Side-chain changes in an antibody Fv against a Phytoplasma australiense protein

The starting design is an antibody Fv whose heavy and light chain loops sit over a helix and neighboring loops of the Phage-Associated Protein from Phytoplasma australiense. All structures and outcomes here are computed predictions, not measurements.

Target: MQTHKIDILDVATYLINHQNKNDYTPLKLQKLVFFVYAKNLIDTNQSMFNNDFESWHYGPVSPKLYTNLPKDQKPLNYQQKIKENYDQNIFSQQEKEIMDYVIEKYGPKTATELVNITHRPNSPWERSYISQYFALNNIPDKLIQNYYSQRNRKV

Starting design: VH: QVQLVQSGAEVKKPGSSVKVSCKASGYTFTSYLIHWVRQAPGQGLEWMGEIIPKVGLTDYNQRFKGRVTITADESTSTAYMELSSLRSEDTAVYYCARQIDDDDEIDMIWGQGTLVTVSS VL: DIVMTQTPLSLSVTPGQPASISCRSSQSFSSSYSPRYFHWYLQKPGQSPQLLIYEGSKRASGVPDRFSGSGSGTDFTLKISRVEAEDVGVYYCMQSNNDQRTFGQGTKLEIK

In silico complex, binder last:
Amino acid sequence: MQTHKIDILDVATYLINHQNKNDYTPLKLQKLVFFVYAKNLIDTNQSMFNNDFESWHYGPVSPKLYTNLPKDQKPLNYQQKIKENYDQNIFSQQEKEIMDYVIEKYGPKTATELVNITHRPNSPWERSYISQYFALNNIPDKLIQNYYSQRNRKV
Amino acid sequence: QVQLVQSGAEVKKPGSSVKVSCKASGYTFTSYLIHWVRQAPGQGLEWMGEIIPKVGLTDYNQRFKGRVTITADESTSTAYMELSSLRSEDTAVYYCARQIDDDDEIDMIWGQGTLVTVSS
Amino acid sequence: DIVMTQTPLSLSVTPGQPASISCRSSQSFSSSYSPRYFHWYLQKPGQSPQLLIYEGSKRASGVPDRFSGSGSGTDFTLKISRVEAEDVGVYYCMQSNNDQRTFGQGTKLEIK
């Protein structure tokens, strides 16, 4: 079992602190951390943090992140400390570049636009969501890799 | 061929509501965002809101203060925009538009527009 | 409210010559990432609007490469390297914000 030095709360904190405008709601943040996870997986063939993403009605959701966020859909800011003793120096240069890429590419989009992107036909979310009628709701790395490694389906 | 066909022009009294329809064809209706944008006579464009038809998730322009409701009916491949408590300044052409967002490519397919006139 | 101010409001260009349209936001976006919030639309006479440039500089599908976008901070520019007769219409800049999306007043482009 692989132990990661970074968890999803470290990534979420980085994203909140580097948003360009005050528009990172809990719903939007869940999509952004999913795209960070997927981008790292495609670029490095390794997971950046433990994958606990599930396919929920409005796209991929980490239950760990969900339980650590406010339940309203108000934008988050640096005053809402999700993780005690956060230290941005835990990230490598490559990890920062991946997170910054996601902020640049997906940060301008609304939460609704991001949900729509995760709902594309045959997406990791859709394949996992359909199988929920068979008691399976995890979004495994293999679905993420298979979808986003195709030339016309970049993350 | 992708098309968005909107309902016909309407004349409304102040204080009433209007519901404009936008029927989609030539694509899988539930897979793409629908936006609503309006244009008052001689004026620029104003974004009203958006919807994911598959799940009903919406975002609205706060300027309308809850007067706008955007819905979709999957069975008829039709999106709707309802604007309530109409004022004379709501006189405009109302457009629906489908957003294409494939692999970092963004494009829009627009309906023909629906003129709504609000007069006493 | 974020106000988008376009200049000029009207532009008359000889065919084959370049054109430039400026757009200024009343609110500063982060200079490192501001292009991502900025888009350009064209409304040709009698037609619905069409997306031209998104996220500051990316061309929408089917948009010729004579159209280019640039800018940062509060100031953004659309350039047409060689204006053609089919380019006539009204050009709008638009900023995308989760709380508010707003268009500029429009710039009418005409052929001399």

Numbering is sequential along each chain. The heavy chain covers the target helix at T112, E113 and N116, while heavy Q99 hydrogen bonds to target E113 and light R101 forms a salt bridge with it. The acidic CDR-H3 loop meets target K109 and R120, and the light chain reaches target D23, E104 and P108. Each mutant is built on and compared with the reference, the best design so far.

The model says that heavy I52V with light S30Y and N97D greatly strengthens the interface, and this mutant becomes the reference. In CDR-H2, the smaller valine keeps the contacts with target T112, V115 and N116. Light Y30 in CDR-L1 now lies against target K21, and light D97 in CDR-L3 turns a marginal contact with that lysine into a salt bridge. Engaging the lysine may help, but the pose also shifts, and no single change can be credited.

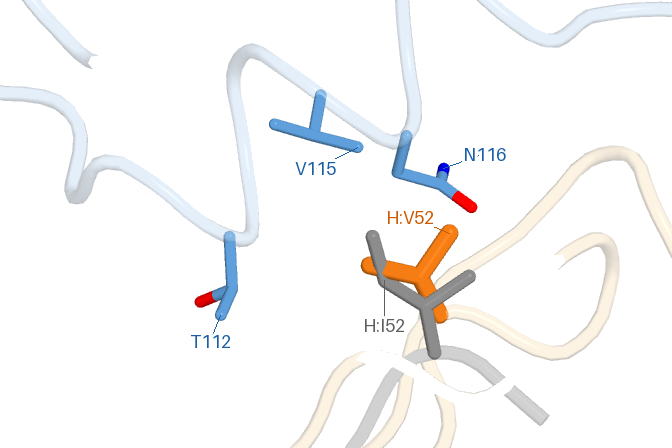
Heavy I52V beside target T112, V115 and N116, with the old side chain gray, the new one orange and target residues blue. Dashes in these pictures mark polar contacts in a single prediction; the discussion ignores those that don't recur across predictions.

The light Y30P, R36K and Y37N form is predicted to grip the target about as tightly, so the reference stands. Within CDR-L1, proline contacts target N20 instead of K21, lysine loses arginine's bonds to target E104, and asparagine loses tyrosine's hydrogen bond to target D23. These contacts therefore seem dispensable.

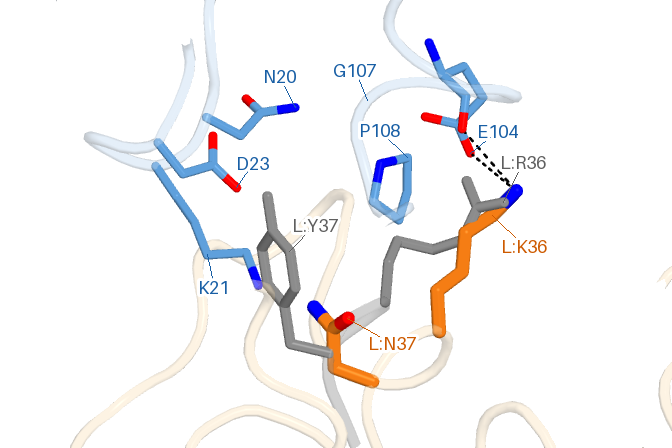
Light R36K and Y37N with target K21, D23, E104 and P108.

When heavy L33T and T58N are modeled with light R36Y, the complex is strongly destabilized. In the reference, heavy L33 in CDR-H1 rests on target T112, E113 and N116, heavy T58 in CDR-H2 grazes target T112, and light R36 pairs with target E104. The mutant cannot be placed reliably, so its contacts are unknown. Replacing a central leucine with a short polar residue is one possible cause.

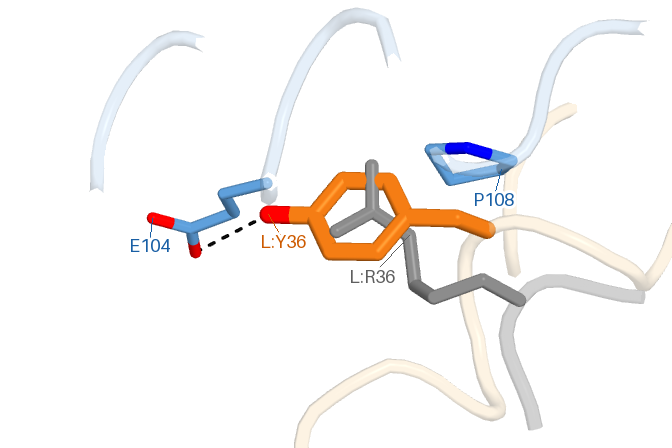
Light R36Y with target E104 and P108.

Modeled next are heavy S31L and T58R with light R101G, and they appear to impair binding severely. Heavy L31 in CDR-H1 keeps the backbone hydrogen bond to target N116 and adds contact with target P121, while heavy R58 finds no steady partner. Glycine in CDR-L3 removes the salt bridge from light R101 to target E113. Leaving that central acid without its countercharge is a plausible, though not isolated, cause.

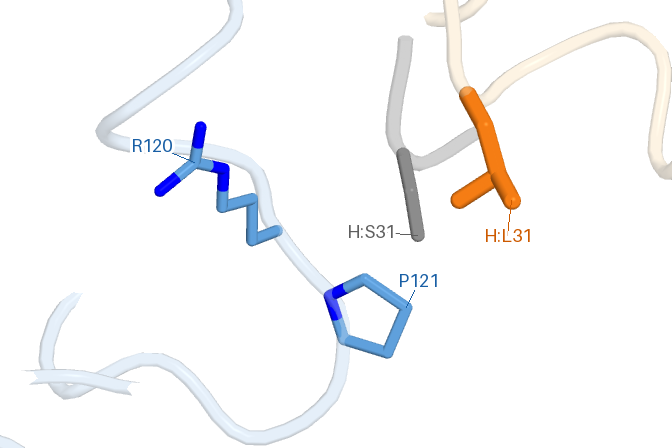
Heavy S31L with target R120 and P121.

Heavy L33Y with light Y30G is expected to lower affinity sharply. The changes replace the leucine on the target helix and remove the ring beside target K21, and no reliable pose emerges. Tyrosine may be too bulky where threonine was too small, although neither replacement of heavy L33 is tested alone.

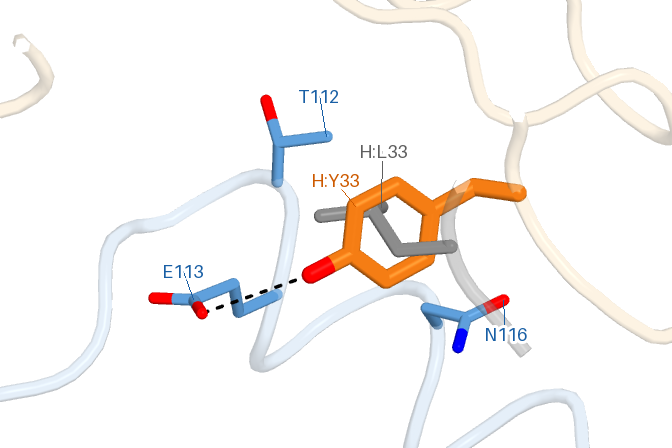
Heavy L33Y with target T112, E113 and N116.

According to the model, heavy D102N with light S96E and D99N greatly weakens the interface. Neutralizing heavy D102 in CDR-H3 removes a salt bridge to target R120. In CDR-L3, light N99 retains little contact with target T110, and light E96, replacing a serine that grazed target K21, brings a negative charge near target E113. Repulsion may explain why the pose shifts and heavy Q99 loses its hydrogen bond to that glutamate.

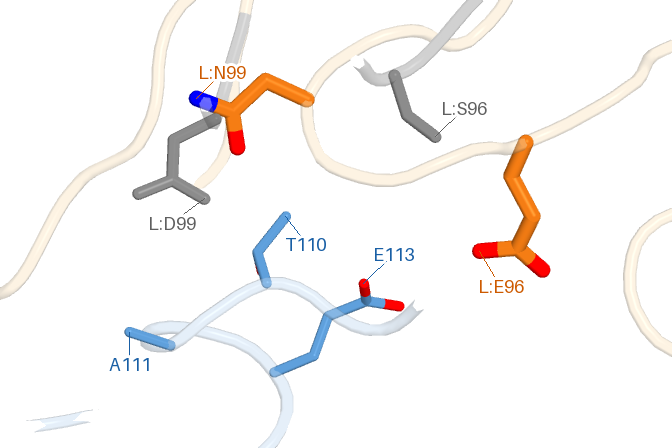
Light D99N and S96E with target T110, A111 and E113.

The heavy F29S, light Y37S form is predicted to grip the target more tightly and becomes the reference. Light S37 gives up tyrosine's contacts with target K21 and D23 and only brushes target P108. Heavy S29 in CDR-H1 just reaches target P121, whereas phenylalanine had no steady contact. The benefit may be indirect, since nearby heavy S31 and Y32 form a new set of hydrogen bonds with target N116, as though the loop has resettled.

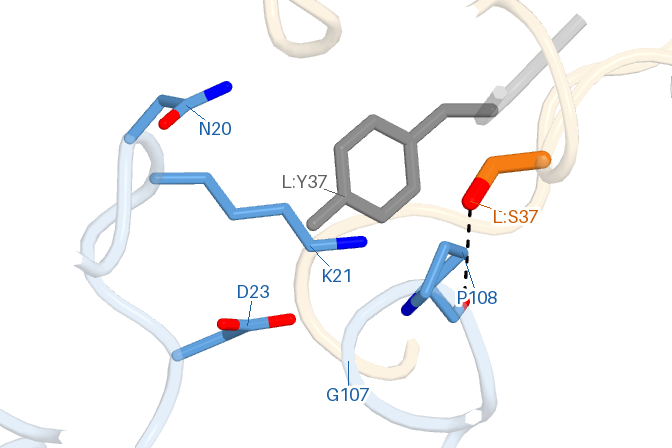
Light Y37S with target N20, K21, D23 and P108.

When heavy K54M and D104E are modeled, the complex is essentially unaffected, and neither is kept. Methionine in CDR-H2 still lies against target H119 but loses lysine's hydrogen bond to that backbone and its salt bridge to target E126. In CDR-H3, glutamate preserves aspartate's pairing with target K105. The charge of heavy K54 appears optional in this setting.

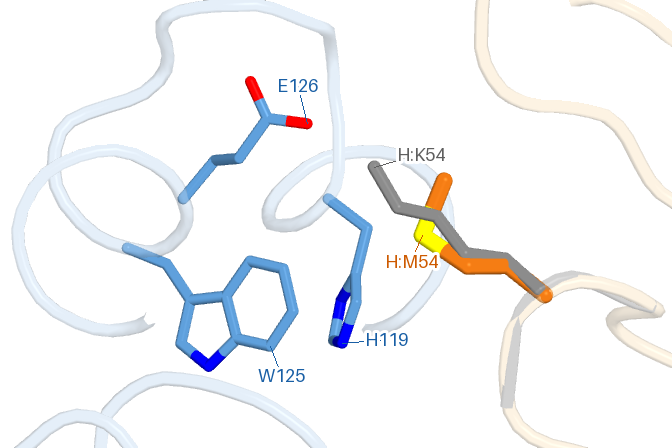
Heavy K54M with target H119, W125 and E126.

Here light Y30S and S37Y are modeled, and they appear to leave binding about the same, so the reference is retained. Both restore starting residues. Light S30 loses a faint contact with target N20, while light Y37 touches target N20, K21 and P108 and hydrogen bonds to target D23. These added contacts bring no net gain, which hints that the preceding improvement owes more to heavy F29S.

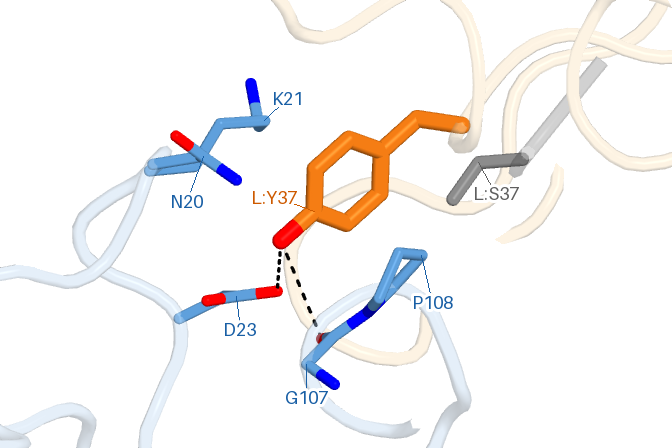
Light S37Y with target N20, K21, D23 and P108.

Heavy V55I and D101N with light Y33E are expected to lower affinity greatly. Heavy I55 in CDR-H2 keeps valine's contacts with target H57, Y58 and H119. Heavy N101 in CDR-H3 replaces a like-charge approach to target E113 with a hydrogen bond, and light position 33 in CDR-L1 has no steady contact either way. Light D99 slips off target T110, but the contacts do not explain so large a loss.

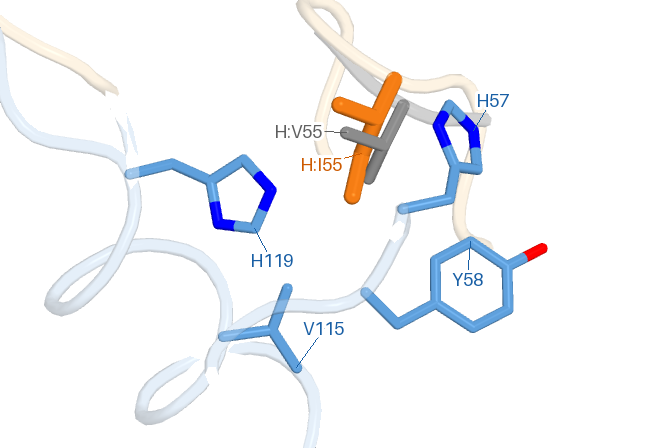
Heavy V55I with target H57, Y58, V115 and H119.

The model finds that heavy D103Y with light D99Q leaves the interface about as strong, and the reference stays. In CDR-H3, tyrosine trades contact with target N152 for R120 and R153, plus a hydrogen bond to target Y147. Light Q99 loses aspartate's hold on target T110 and the A111 backbone. The gain and loss may cancel, or both may be minor.

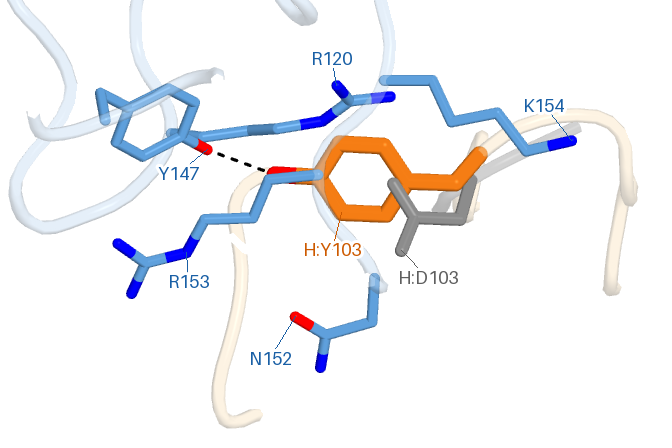
Heavy D103Y with target R120, Y147, N152 and R153.

The heavy D101T, light Y33W form has about the same predicted grip and is not carried forward. Threonine removes the charge near target E113 and the contact with target I117, while tryptophan only skims target N20. The hydrogen bond to target R120 survives, presumably because it uses the binder's backbone.

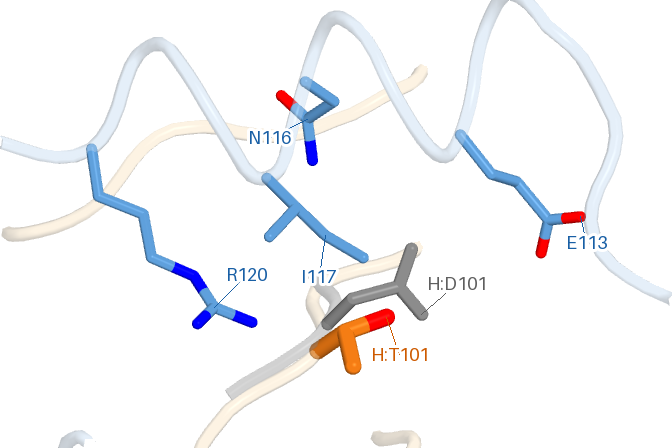
Heavy D101T with target E113, N116, I117 and R120.

When heavy E50R and D104R are modeled with light S37K, the complex is destabilized. Heavy R50 in CDR-H2 swaps a hydrogen bond to target T112 for one to T110 and pairs with target E113, and light K37 bonds to the target P108 backbone. However, heavy R104 loses the salt bridge to target K105, and heavy L33 and V52 both lose contact with target T112. A long arginine near the center may disrupt more packing than its new bonds repay.

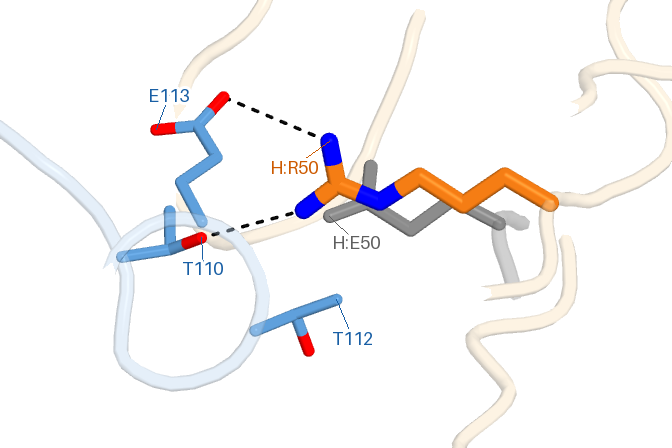
Heavy E50R with target T110, T112 and E113.

Modeled in this case are heavy D101S and D102I with light S32A, which appear to leave binding unaffected and are not kept. Heavy S101 retains the backbone bond to target R120 and adds one through its hydroxyl. Heavy I102 loses a faint contact with that arginine, and light A32 in CDR-L1 gains one with target N20. Neither aspartate seems essential in this reference.

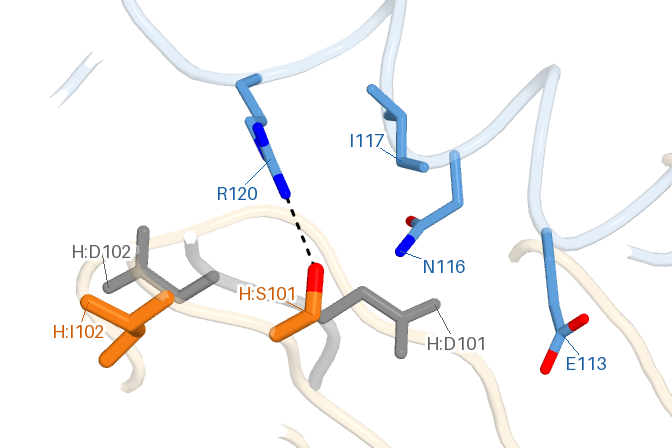
Heavy D101S and D102I with target E113, N116, I117 and R120.

Heavy T30F and K54Q with light R101S are expected to reduce affinity sharply. Heavy position 30 in CDR-H1 remains marginal beside target P121. Heavy Q54 loses the same bonds that the tolerated methionine lost, and light S101 gives up the salt bridge to target E113. Both mutants lacking light R101 fare much worse, making its loss the likeliest explanation.

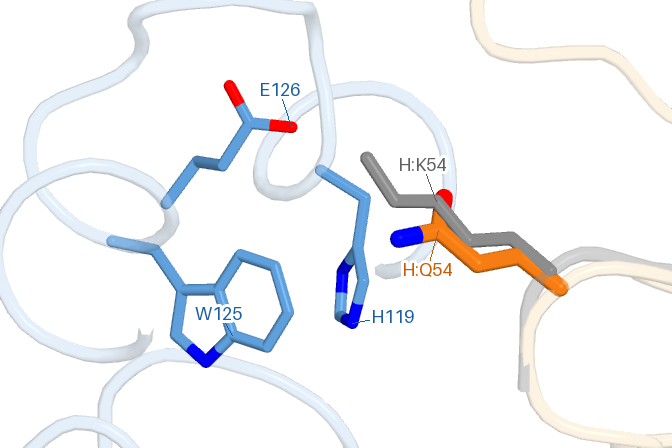
Heavy K54Q with target H119, W125 and E126.

The model says that heavy Y32N with light S37Y and D99N weakens the interface. Heavy N32 in CDR-H1 keeps the backbone bond to target N116, light N99 keeps its contacts with target T110 and A111, and light Y37 rests against target N20 and P108. These contacts explain little. Heavy L33 does lose contact with target N116, so the neighboring tyrosine may help position it.

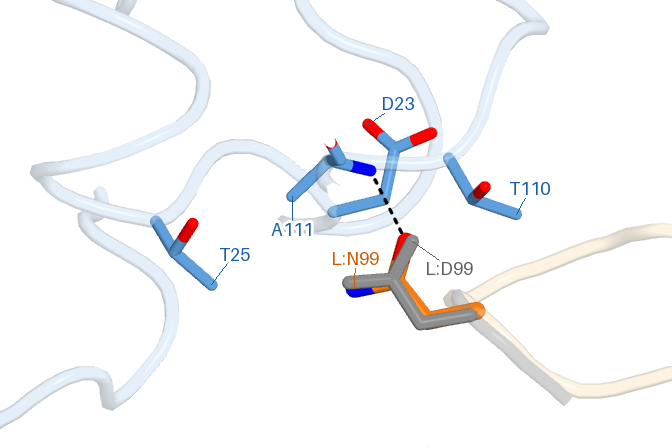
Light D99N with target D23, T25, T110 and A111.

The light Y33F, S96N and D97N form is predicted to grip the target more tightly and becomes the reference. Where serine only grazed target P108 and T110, light N96 hydrogen bonds to the P108 backbone, lies against T110 and bonds through its own backbone to target K21. Light F33 and N97 make only faint contacts, with target N20 and K21 respectively. A neutral amide plausibly supplies reach without the repulsion from target E113 that glutamate brought, though its effect is not isolated.

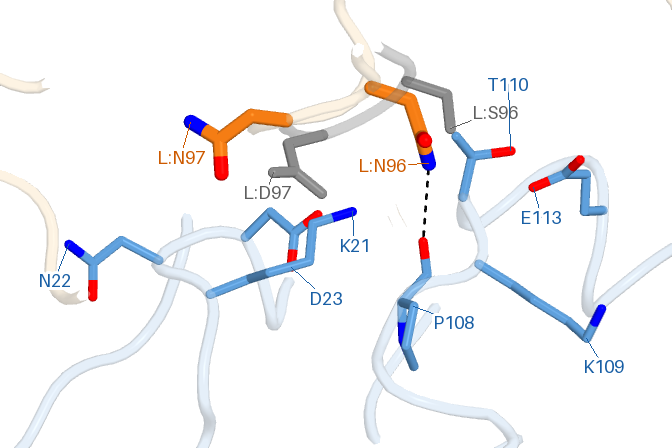
Light S96N and D97N with target K21, P108, T110 and E113.

This last mutant is the best design overall, with a confidently modeled interface and predicted binding far better than the start. It carries heavy F29S and I52V and light S30Y, Y33F, Y37S and S96N, while light position 97 has returned to asparagine.

Final design: VH: QVQLVQSGAEVKKPGSSVKVSCKASGYTSTSYLIHWVRQAPGQGLEWMGEIVPKVGLTDYNQRFKGRVTITADESTSTAYMELSSLRSEDTAVYYCARQIDDDDEIDMIWGQGTLVTVSS VL: DIVMTQTPLSLSVTPGQPASISCRSSQSFYSSFSPRSFHWYLQKPGQSPQLLIYEGSKRASGVPDRFSGSGSGTDFTLKISRVEAEDVGVYYCMQNNNDQRTFGQGTKLEIK

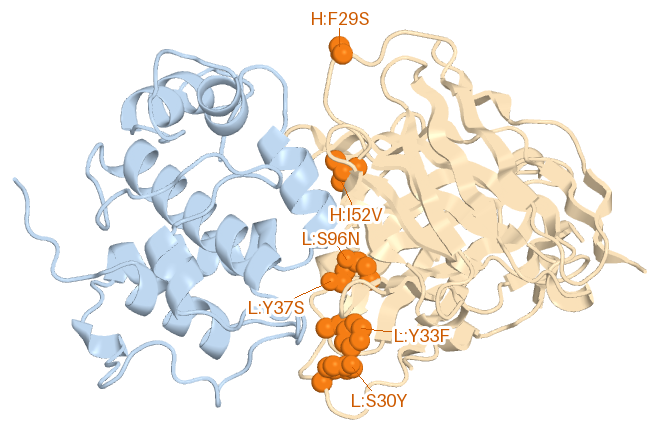
The final complex, with the target pale blue, the binder pale orange and side chains that differ from the start as orange spheres.

The predictions favor a binder that fits closely around target T112, E113 and N116. Moderately sized aliphatic side chains suit this core: heavy L33 and V52 on the helix, with heavy V55 and L57 extending toward target Y58. Around them, the favored design pairs positive light R101 and polar heavy Q99 with target E113, and hydrogen bonds heavy E50 to target T110 and T112. Heavy S31 and the heavy Y32 backbone hold target N116, perhaps helped by a small residue at heavy position 29. A neutral amide suits light position 96, and an acid at heavy position 104 complements target K105. Much of CDR-L1 and heavy positions 101 to 103 accept some variation. Because the changes come in groups, the cautions are inferences: the predictions argue against removing light R101, replacing heavy L33, placing an acid at light position 96, or gaining a salt bridge at the expense of packing on the central helix.